The target is a bacterial DUF3791 domain-containing protein, or possibly one domain of it. Its site is a mostly helical surface with a few loop residues, where hydrophobic side chains lie among acidic ones.

Target sequence: MVQESFEFVVYMIHACANKWNRLPSFVYRKLAESGCIQKFLVPNYEILHTQSTDFVVSDIEEYLNVRKVAI

Starting nanobody: QLQLVESGGGLVQAGGSMRLSCAASGSISFSVMGWHRQAPGKQRELVAAIVRRSTKYDDSVKGRFTISRDNTKNTVYLQMNSLKVEDTAVYYCARQENYRDPYDYWGQGTQVTVSS

Predicted starting complex, target first:
Amino acid sequence: MVQESFEFVVYMIHACANKWNRLPSFVYRKLAESGCIQKFLVPNYEILHTQSTDFVVSDIEEYLNVRKVAI
Amino acid sequence: QLQLVESGGGLVQAGGSMRLSCAASGSISFSVMGWHRQAPGKQRELVAAIVRRSTKYDDSVKGRFTISRDNTKNTVYLQMNSLKVEDTAVYYCARQENYRDPYDYWGQGTQVTVSS
């Protein structure tokens, strides 16, 4: 993982944790298990990191929702 | 299995506007959709890409072109304003699963010709 992509993933994990009122470790597991980190956040870093935090959190939520992942 | 059909190309005067459409036969909800162009004698180049609400543009079109999508129609658009003669090309719609992946589906292309 390129260092910028790693930092972006960590940033988004904490943003989701704050919004969902969950521990970062819980959020990490949900995003990892669903494929959100490896299949969405990392490979699309160049386009996603320029958007507002709220937009990307909403995209993560929908990614999990269509895959029936509870948060 | 996914089909992409472009429309909206044609002849336009420099300074004019044109909107291209790309209709997909199936879901593109988390796909990266892009507009590419190939001018005579040049390599095909990315013009604009969209995934969800996130967009990226080639520097040569930034501020003049807008990529967007209509989730209810599985359609991606390219609004082209302030057109220049150098924008003349065949424009292709393409799909990637992710931004770093190879393109796995292409449309047939639509000609855009900008006259001075």
């Amino acid at each position: 993982m390129v260092q910028e992509s790693f930092e972006f993933v960590v940033y988004m994990i904490h943003a989701c944790a704050n919004k969902w009122n969950r521990l970062p470790s819980f959020v990490y597991r949900k995003l990892a298990e669903s494929g959100c980190i490896q299949k969405f956040l990392v490979p699309n870093y160049e386009i996603l990191h320029t958007q507002s935090t709220d937009f990307v959190v909403s995209d993560i939520e929908e990614y999990l929702n269509v895959r029936k992942v509870a948060i | 299995q996914l089909q992409l059909v472009e429309s909206g190309g044609g002849l336009v005067q420099a300074g004019g506007s044109m909107r291209l459409s790309c209709a997909a036969s199936g879901s593109i909800s988390f796909s990266v959709m892009g507009w590419h162009r190939q001018a005579p004698g040049k390599q095909r180049e990315l013009v604009a890409a969209i995934v969800r609400r996130s967009t990226k543009y080639d520097d040569s079109v930034k501020g003049r072109f807008t990529i967007s999508r209509d989730n209810t129609k599985n359609t991606v658009y390219l609004q082209m304003n302030s057109l220049k003669v150098e924008d003349t090309a065949v424009y292709y719609c393409a799909r990637q699963e992710n931004y770093r992946d190879p393109y796995d589906y292409w449309g047939q292309g639509t000609q855009v010709t900008v006259s001075s």

All structures and binding effects here were computed, not measured. Residues are numbered sequentially along each chain, without an antibody scheme. Each candidate made swaps in the nanobody's binding loops, CDR1 to CDR3, and was compared with the reference, the best design up to that point.

Arg53→Asp + Arg100→Val was predicted to diminish binding. Arg53 in CDR2 had formed a salt bridge with target Asp59, and Arg100 in CDR3 another with target Glu46. The candidate could not be placed reliably, perhaps because it lost both positive charges and put one acid beside another.

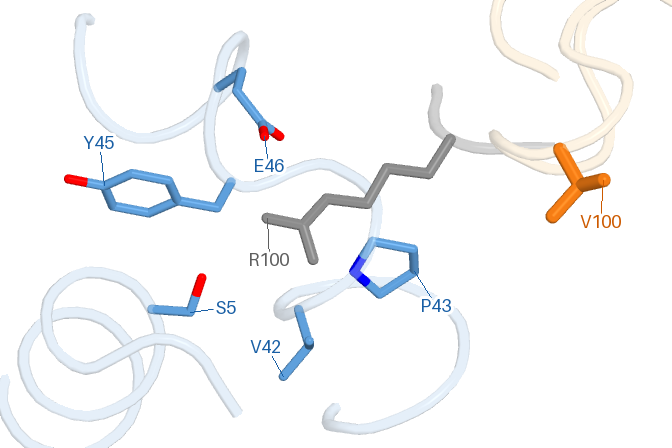
Arg100→Val overlaid on the reference pose near target Pro43 and Glu46, with the old side chain gray, the new one orange and target residues blue. In every panel, a dashed line is a polar contact in that particular model; some don't hold up in repeat predictions, and the text doesn't count them.

Ile28→Phe was predicted to be harmless but no improvement, and was not kept. Neither side chain at this CDR1 position touched the target steadily, and contacts elsewhere were both gained and lost.

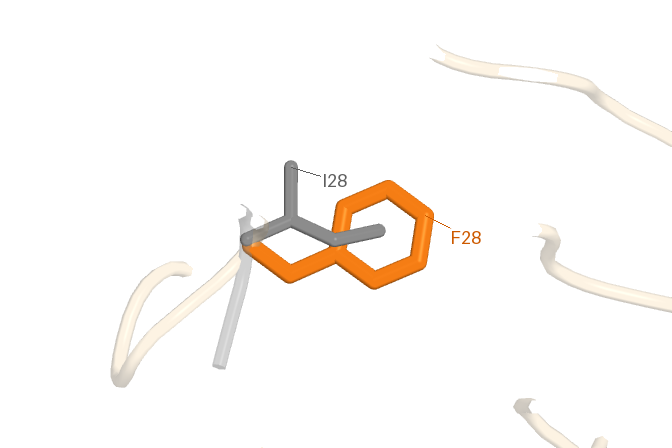
Ile28→Phe, with no target residue close enough to draw.

Asn98→Leu was expected to hurt. This CDR3 asparagine had rested on target Pro43 and hydrogen-bonded to Asn44. Leucine left the pose uncertain, suggesting that a bulky, greasy group suited this partly polar loop poorly.

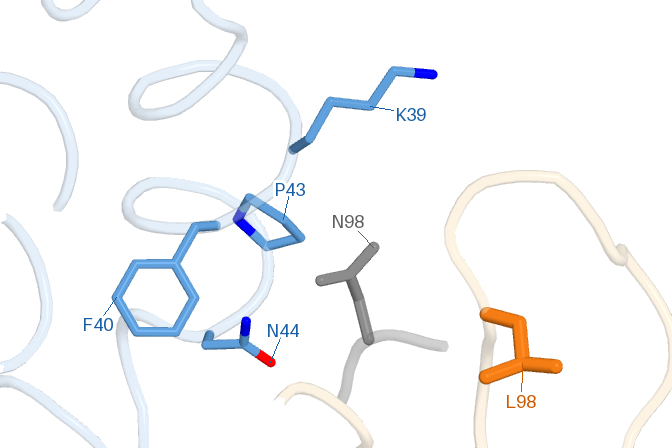
Asn98→Leu overlaid on the reference pose near target Pro43 and Asn44.

Phe30→Met was predicted to destabilize the complex. The CDR1 ring had lain against target Phe40, Glu62 and Tyr63. Methionine gave no dependable pose: although hydrophobic, its flexible, unbranched chain may have fitted less snugly.

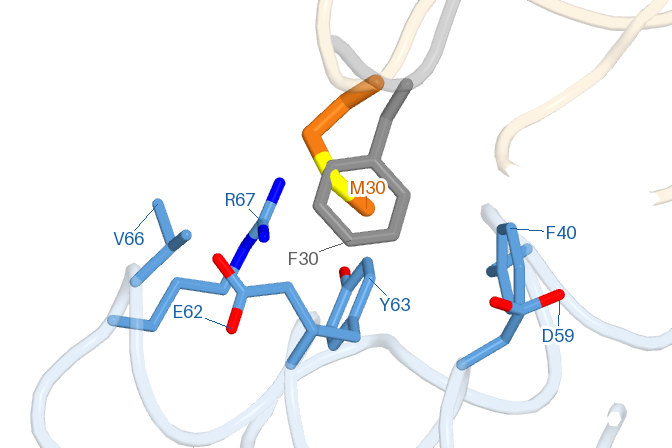
Phe30→Met beside target Phe40, Glu62 and Tyr63.

Ser29→Gly + Arg52→Leu was predicted to boost binding and became the reference. Position 29 in CDR1 made no lasting contact either way. In CDR2, Leu52 gave up arginine's salt bridge to target Asp59 but still packed against that residue and Phe40. Meanwhile, binder Phe30 traded target Phe40 for Val66 and Arg67. Leucine may suit its aromatic neighbor better, though glycine's flexibility could also have contributed.

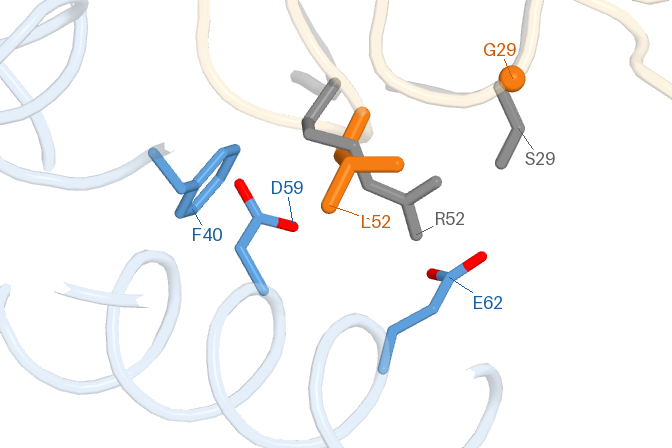
Ser29→Gly + Arg52→Leu with target Phe40, Asp59 and Glu62.

Tyr99→Asp + Arg100→Gly was far inferior by the score. In CDR3, Tyr99 had covered target Glu46 and Ile47, while Arg100 paired with Glu46 and hydrogen-bonded to target Ser5 and the Val42 backbone. No convincing pose emerged, plausibly because two large side chains were lost and a negative charge arrived near the glutamate.

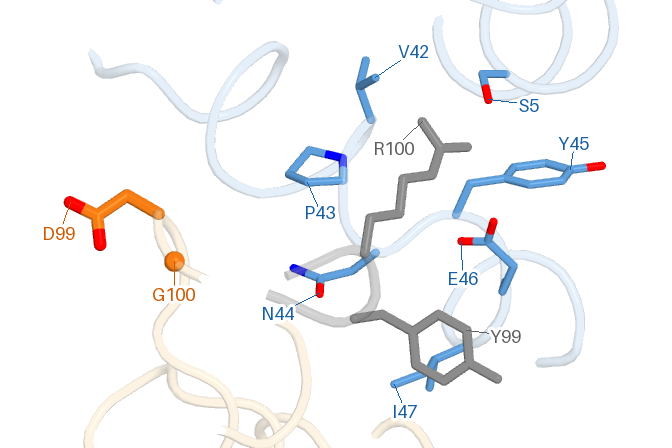
Tyr99→Asp + Arg100→Gly overlaid on the reference pose near target Pro43, Glu46 and Ile47.

Arg53→Lys + Ser54→Tyr was predicted to be very harmful. Both original CDR2 residues had engaged target Asp59, with Arg53 also hydrogen-bonding to target Ser58. Lysine kept the charge, yet the pose became unreliable. Losing arginine's forked tip, adding tyrosine's bulk, or both could be responsible.

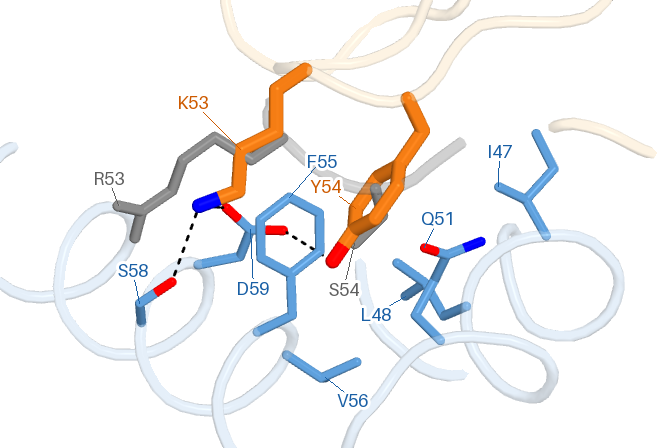
Arg53→Lys + Ser54→Tyr near target Gln51, Ser58 and Asp59.

Thr55→Tyr + Arg100→Tyr was expected to hurt badly. The backbone of Thr55 in CDR2 had hydrogen-bonded to target Thr50 and Gln51. With no trustworthy pose, the cause stayed open: one ring may have displaced that backbone, and the other could not replace Arg100's salt bridge.

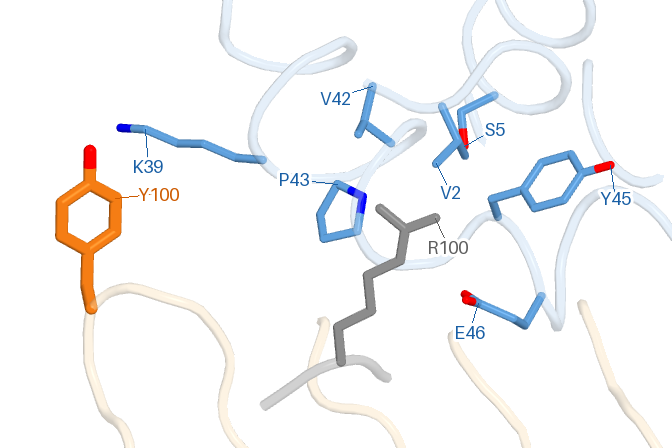
Arg100→Tyr overlaid on the reference pose near target Ser5, Pro43 and Glu46.

Ser54→Ile + Tyr99→Val was predicted to diminish binding sharply. Isoleucine removed a hydroxyl beside target Asp59, and valine offered less surface than tyrosine for target Glu46 and Ile47. Either might explain why the nanobody found no clear placement.

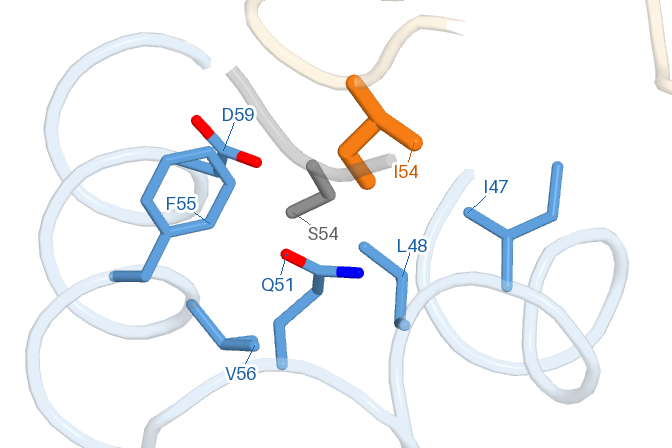
Ser54→Ile near target Leu48, Gln51 and Asp59.

Ser54→Arg alone was predicted to destabilize the complex severely. Serine had nestled against target Gln51 while hydrogen-bonding to Asp59. Despite a charge complementary to that acid, arginine yielded no firm pose, suggesting that size mattered more here.

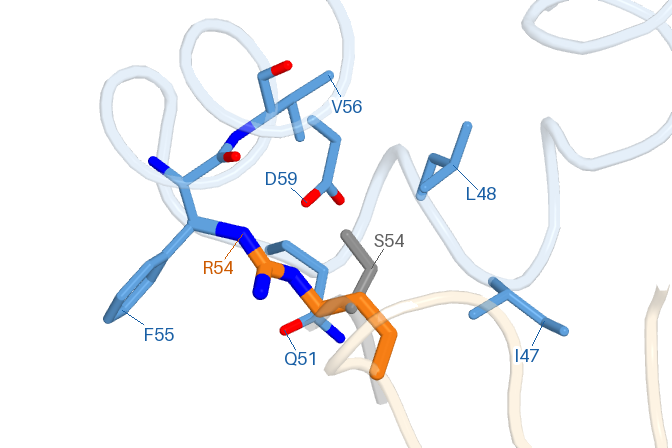
Ser54→Arg near target Gln51, Phe55 and Asp59.

By the score, Ser54→Arg + Thr55→Tyr was far inferior. Both replaced residues had touched target Gln51, and the pose was again unresolved. Since the arginine swap did so poorly alone, this revealed little about the tyrosine.

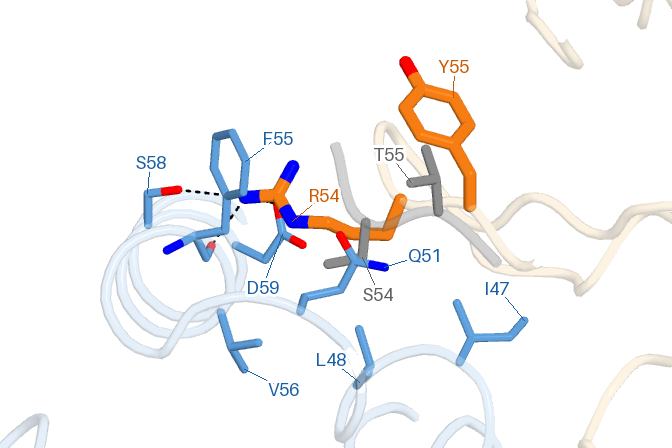
Ser54→Arg + Thr55→Tyr near target Ile47, Gln51 and Asp59.

Arg53→His + Arg100→Pro was expected to hurt greatly. The arginines' salt bridges to target Asp59 and Glu46 had no obvious substitute, as histidine is mostly neutral and proline uncharged. Proline also restricts the backbone, which may have added to the uncertain placement.

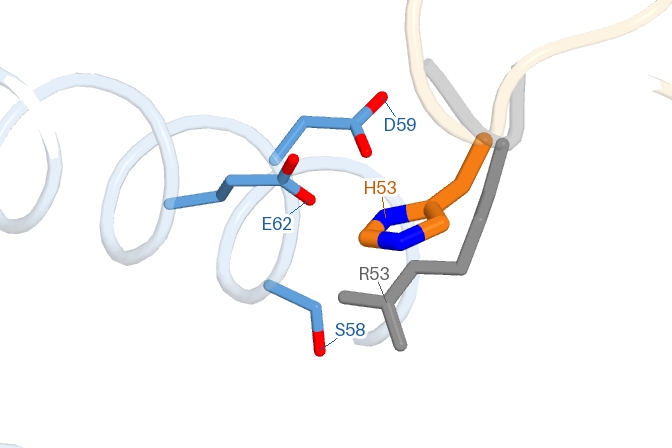
Arg53→His beside target Ser58, Asp59 and Glu62.

Ser54→Tyr on its own was predicted to be highly harmful. A large ring replaced the small side chain between target Gln51 and Asp59, and no reliable pose remained. As with arginine, crowding was a likely reason.

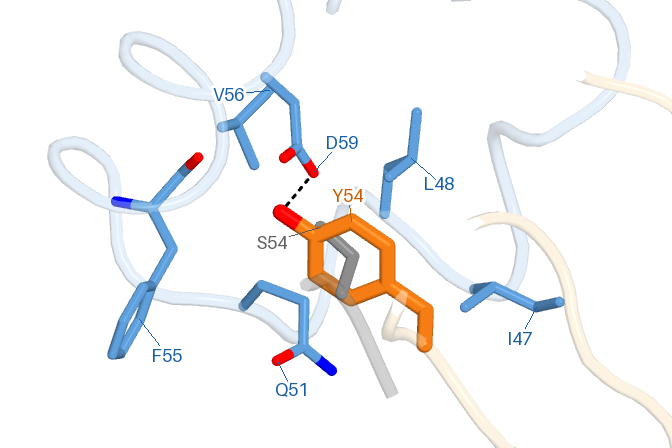
Ser54→Tyr near target Gln51, Phe55 and Asp59.

Ile28→Phe, now on the reference containing Gly29 and Leu52, was predicted to be helpful and was carried forward. Position 28 still had no stable contact, although binder Arg53 gained packing against target Phe55. The contacts did not clearly explain the benefit, but the neighboring glycine may have changed how CDR1 accommodated the ring.

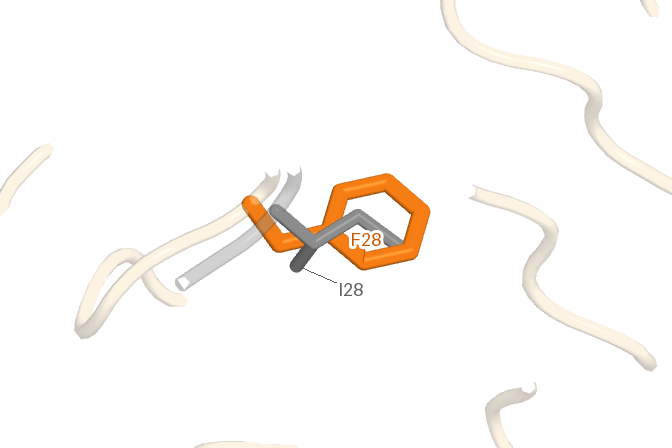
Ile28→Phe, with no target residue within drawing distance.

Asn98→Gly + Tyr103→Ile was superior by the score and became the reference. Asn98, by then only packing on target Pro43, gave way to a glycine that just grazed Pro43 and Asn44. Position 103, also in CDR3, had no persistent contact before or after, while binder Val51 newly reached target Asn44. A subtle change in loop shape was possible, but neither swap could be credited alone.

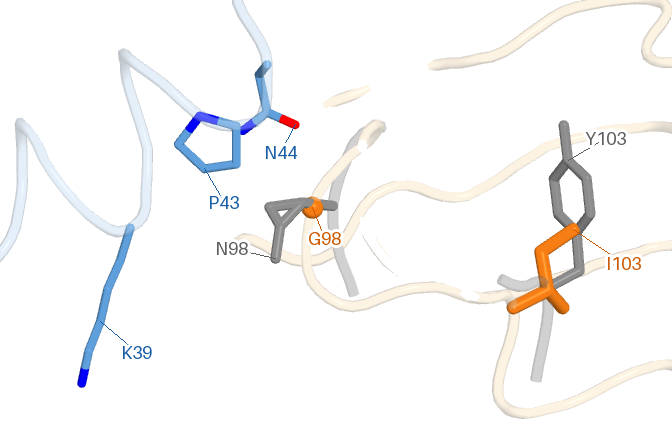
Asn98→Gly + Tyr103→Ile with target Lys39, Pro43 and Asn44.

Val51→Leu + Gly98→Asn was predicted to leave binding about unchanged, so the reference stood. Leu51 in CDR2 added target Leu48 to its contacts, and Asn98 hydrogen-bonded to target Asn44. However, binder Val32 lost target Ile47 and binder Leu52 lost target Glu62, possibly offsetting those gains.

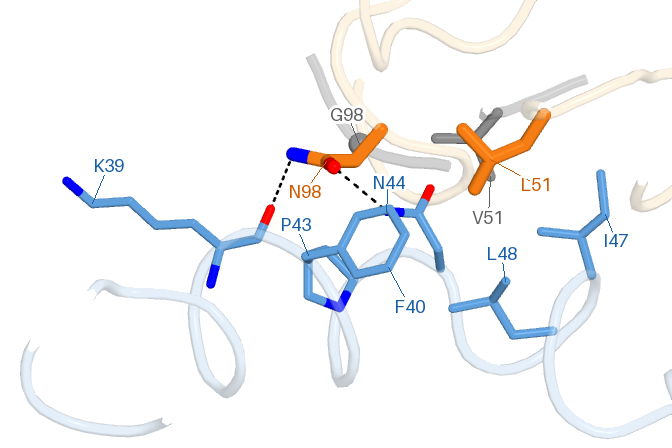
Val51→Leu + Gly98→Asn near target Asn44, Ile47 and Leu48.

Phe30→Leu + Lys56→Tyr was predicted to stabilize the complex, and both swaps were kept. Leu30 preserved the packing on target Tyr63, Val66 and Arg67, and binder Leu52 now reached Tyr63 too. In CDR2, Tyr56 dropped lysine's contact with target Glu46 but stayed on Ile47. The smaller leucine may have allowed a closer fit, and the tyrosine ring may have covered the isoleucine better.

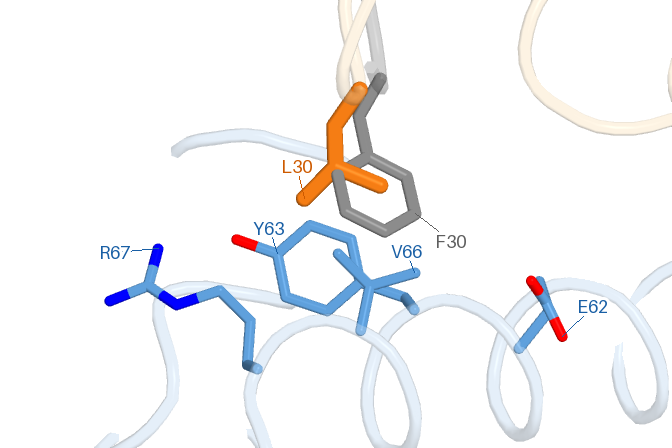
Phe30→Leu beside target Tyr63, Val66 and Arg67.

Leu30→Phe + Arg53→His was predicted to diminish binding. Phe30 touched the same residues as leucine, but binder Leu52 lost target Tyr63. His53 hydrogen-bonded to target Asp59 and Glu62 without forming a salt bridge. Either the lost packing or the lost charge could account for the decline.

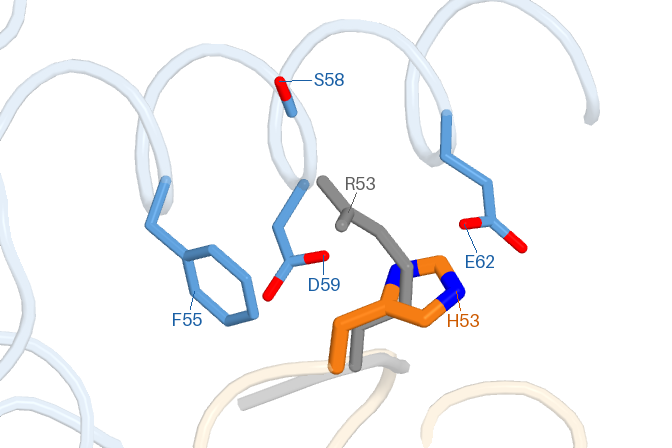
Arg53→His beside target Phe55, Asp59 and Glu62.

Val51→Ile + Leu52→Ile was inferior by the score. Both positions kept all their target partners, including the shared Phe40, so the contacts offered no explanation. The exact shape of these side chains may have mattered.

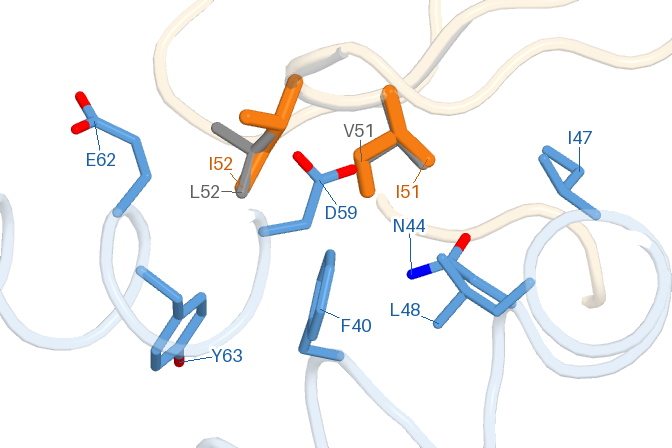
Val51→Ile + Leu52→Ile near target Phe40, Ile47 and Tyr63.

The best design overall carried Ile28→Phe + Ser29→Gly + Phe30→Leu + Arg52→Leu + Lys56→Tyr + Asn98→Gly + Tyr103→Ile. It was far superior to the start by the score, with a confidently predicted interface.

Its sequence: QLQLVESGGGLVQAGGSMRLSCAASGSFGLSVMGWHRQAPGKQRELVAAIVLRSTYYDDSVKGRFTISRDNTKNTVYLQMNSLKVEDTAVYYCARQEGYRDPIDYWGQGTQVTVSS

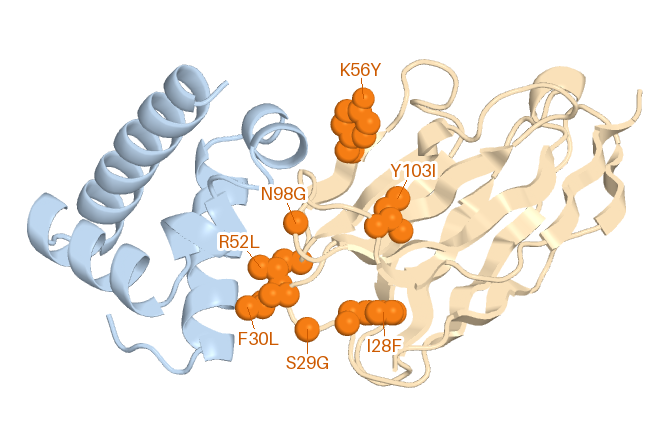
The whole final complex, with the target pale blue, the binder pale orange and side chains that differ from the start as orange spheres.

For this target, the predictions favored hydrophobic packing supported by two arginines. Binder Leu30 lay on the helical patch of target Tyr63, Val66 and Arg67, binder Val51 and Leu52 met target Phe40, and binder Val32, Tyr56 and Tyr99 gathered around target Ile47. Binder Arg53 and Arg100 paired with target Asp59 and Glu46, respectively. Every candidate replacing either arginine fared worse, though neither was swapped alone. The predictions also favored a small, polar serine at binder position 54, next to the backbone hydrogen bond from Thr55 to target Gln51.

The clearest thing to avoid in the binder was bulk at position 54, followed by leucine at 98, methionine at 30 and paired isoleucines at 51 and 52. Positive charge was not favored everywhere near the target's acids: the best design had neutral side chains suited to packing at positions 52 and 56.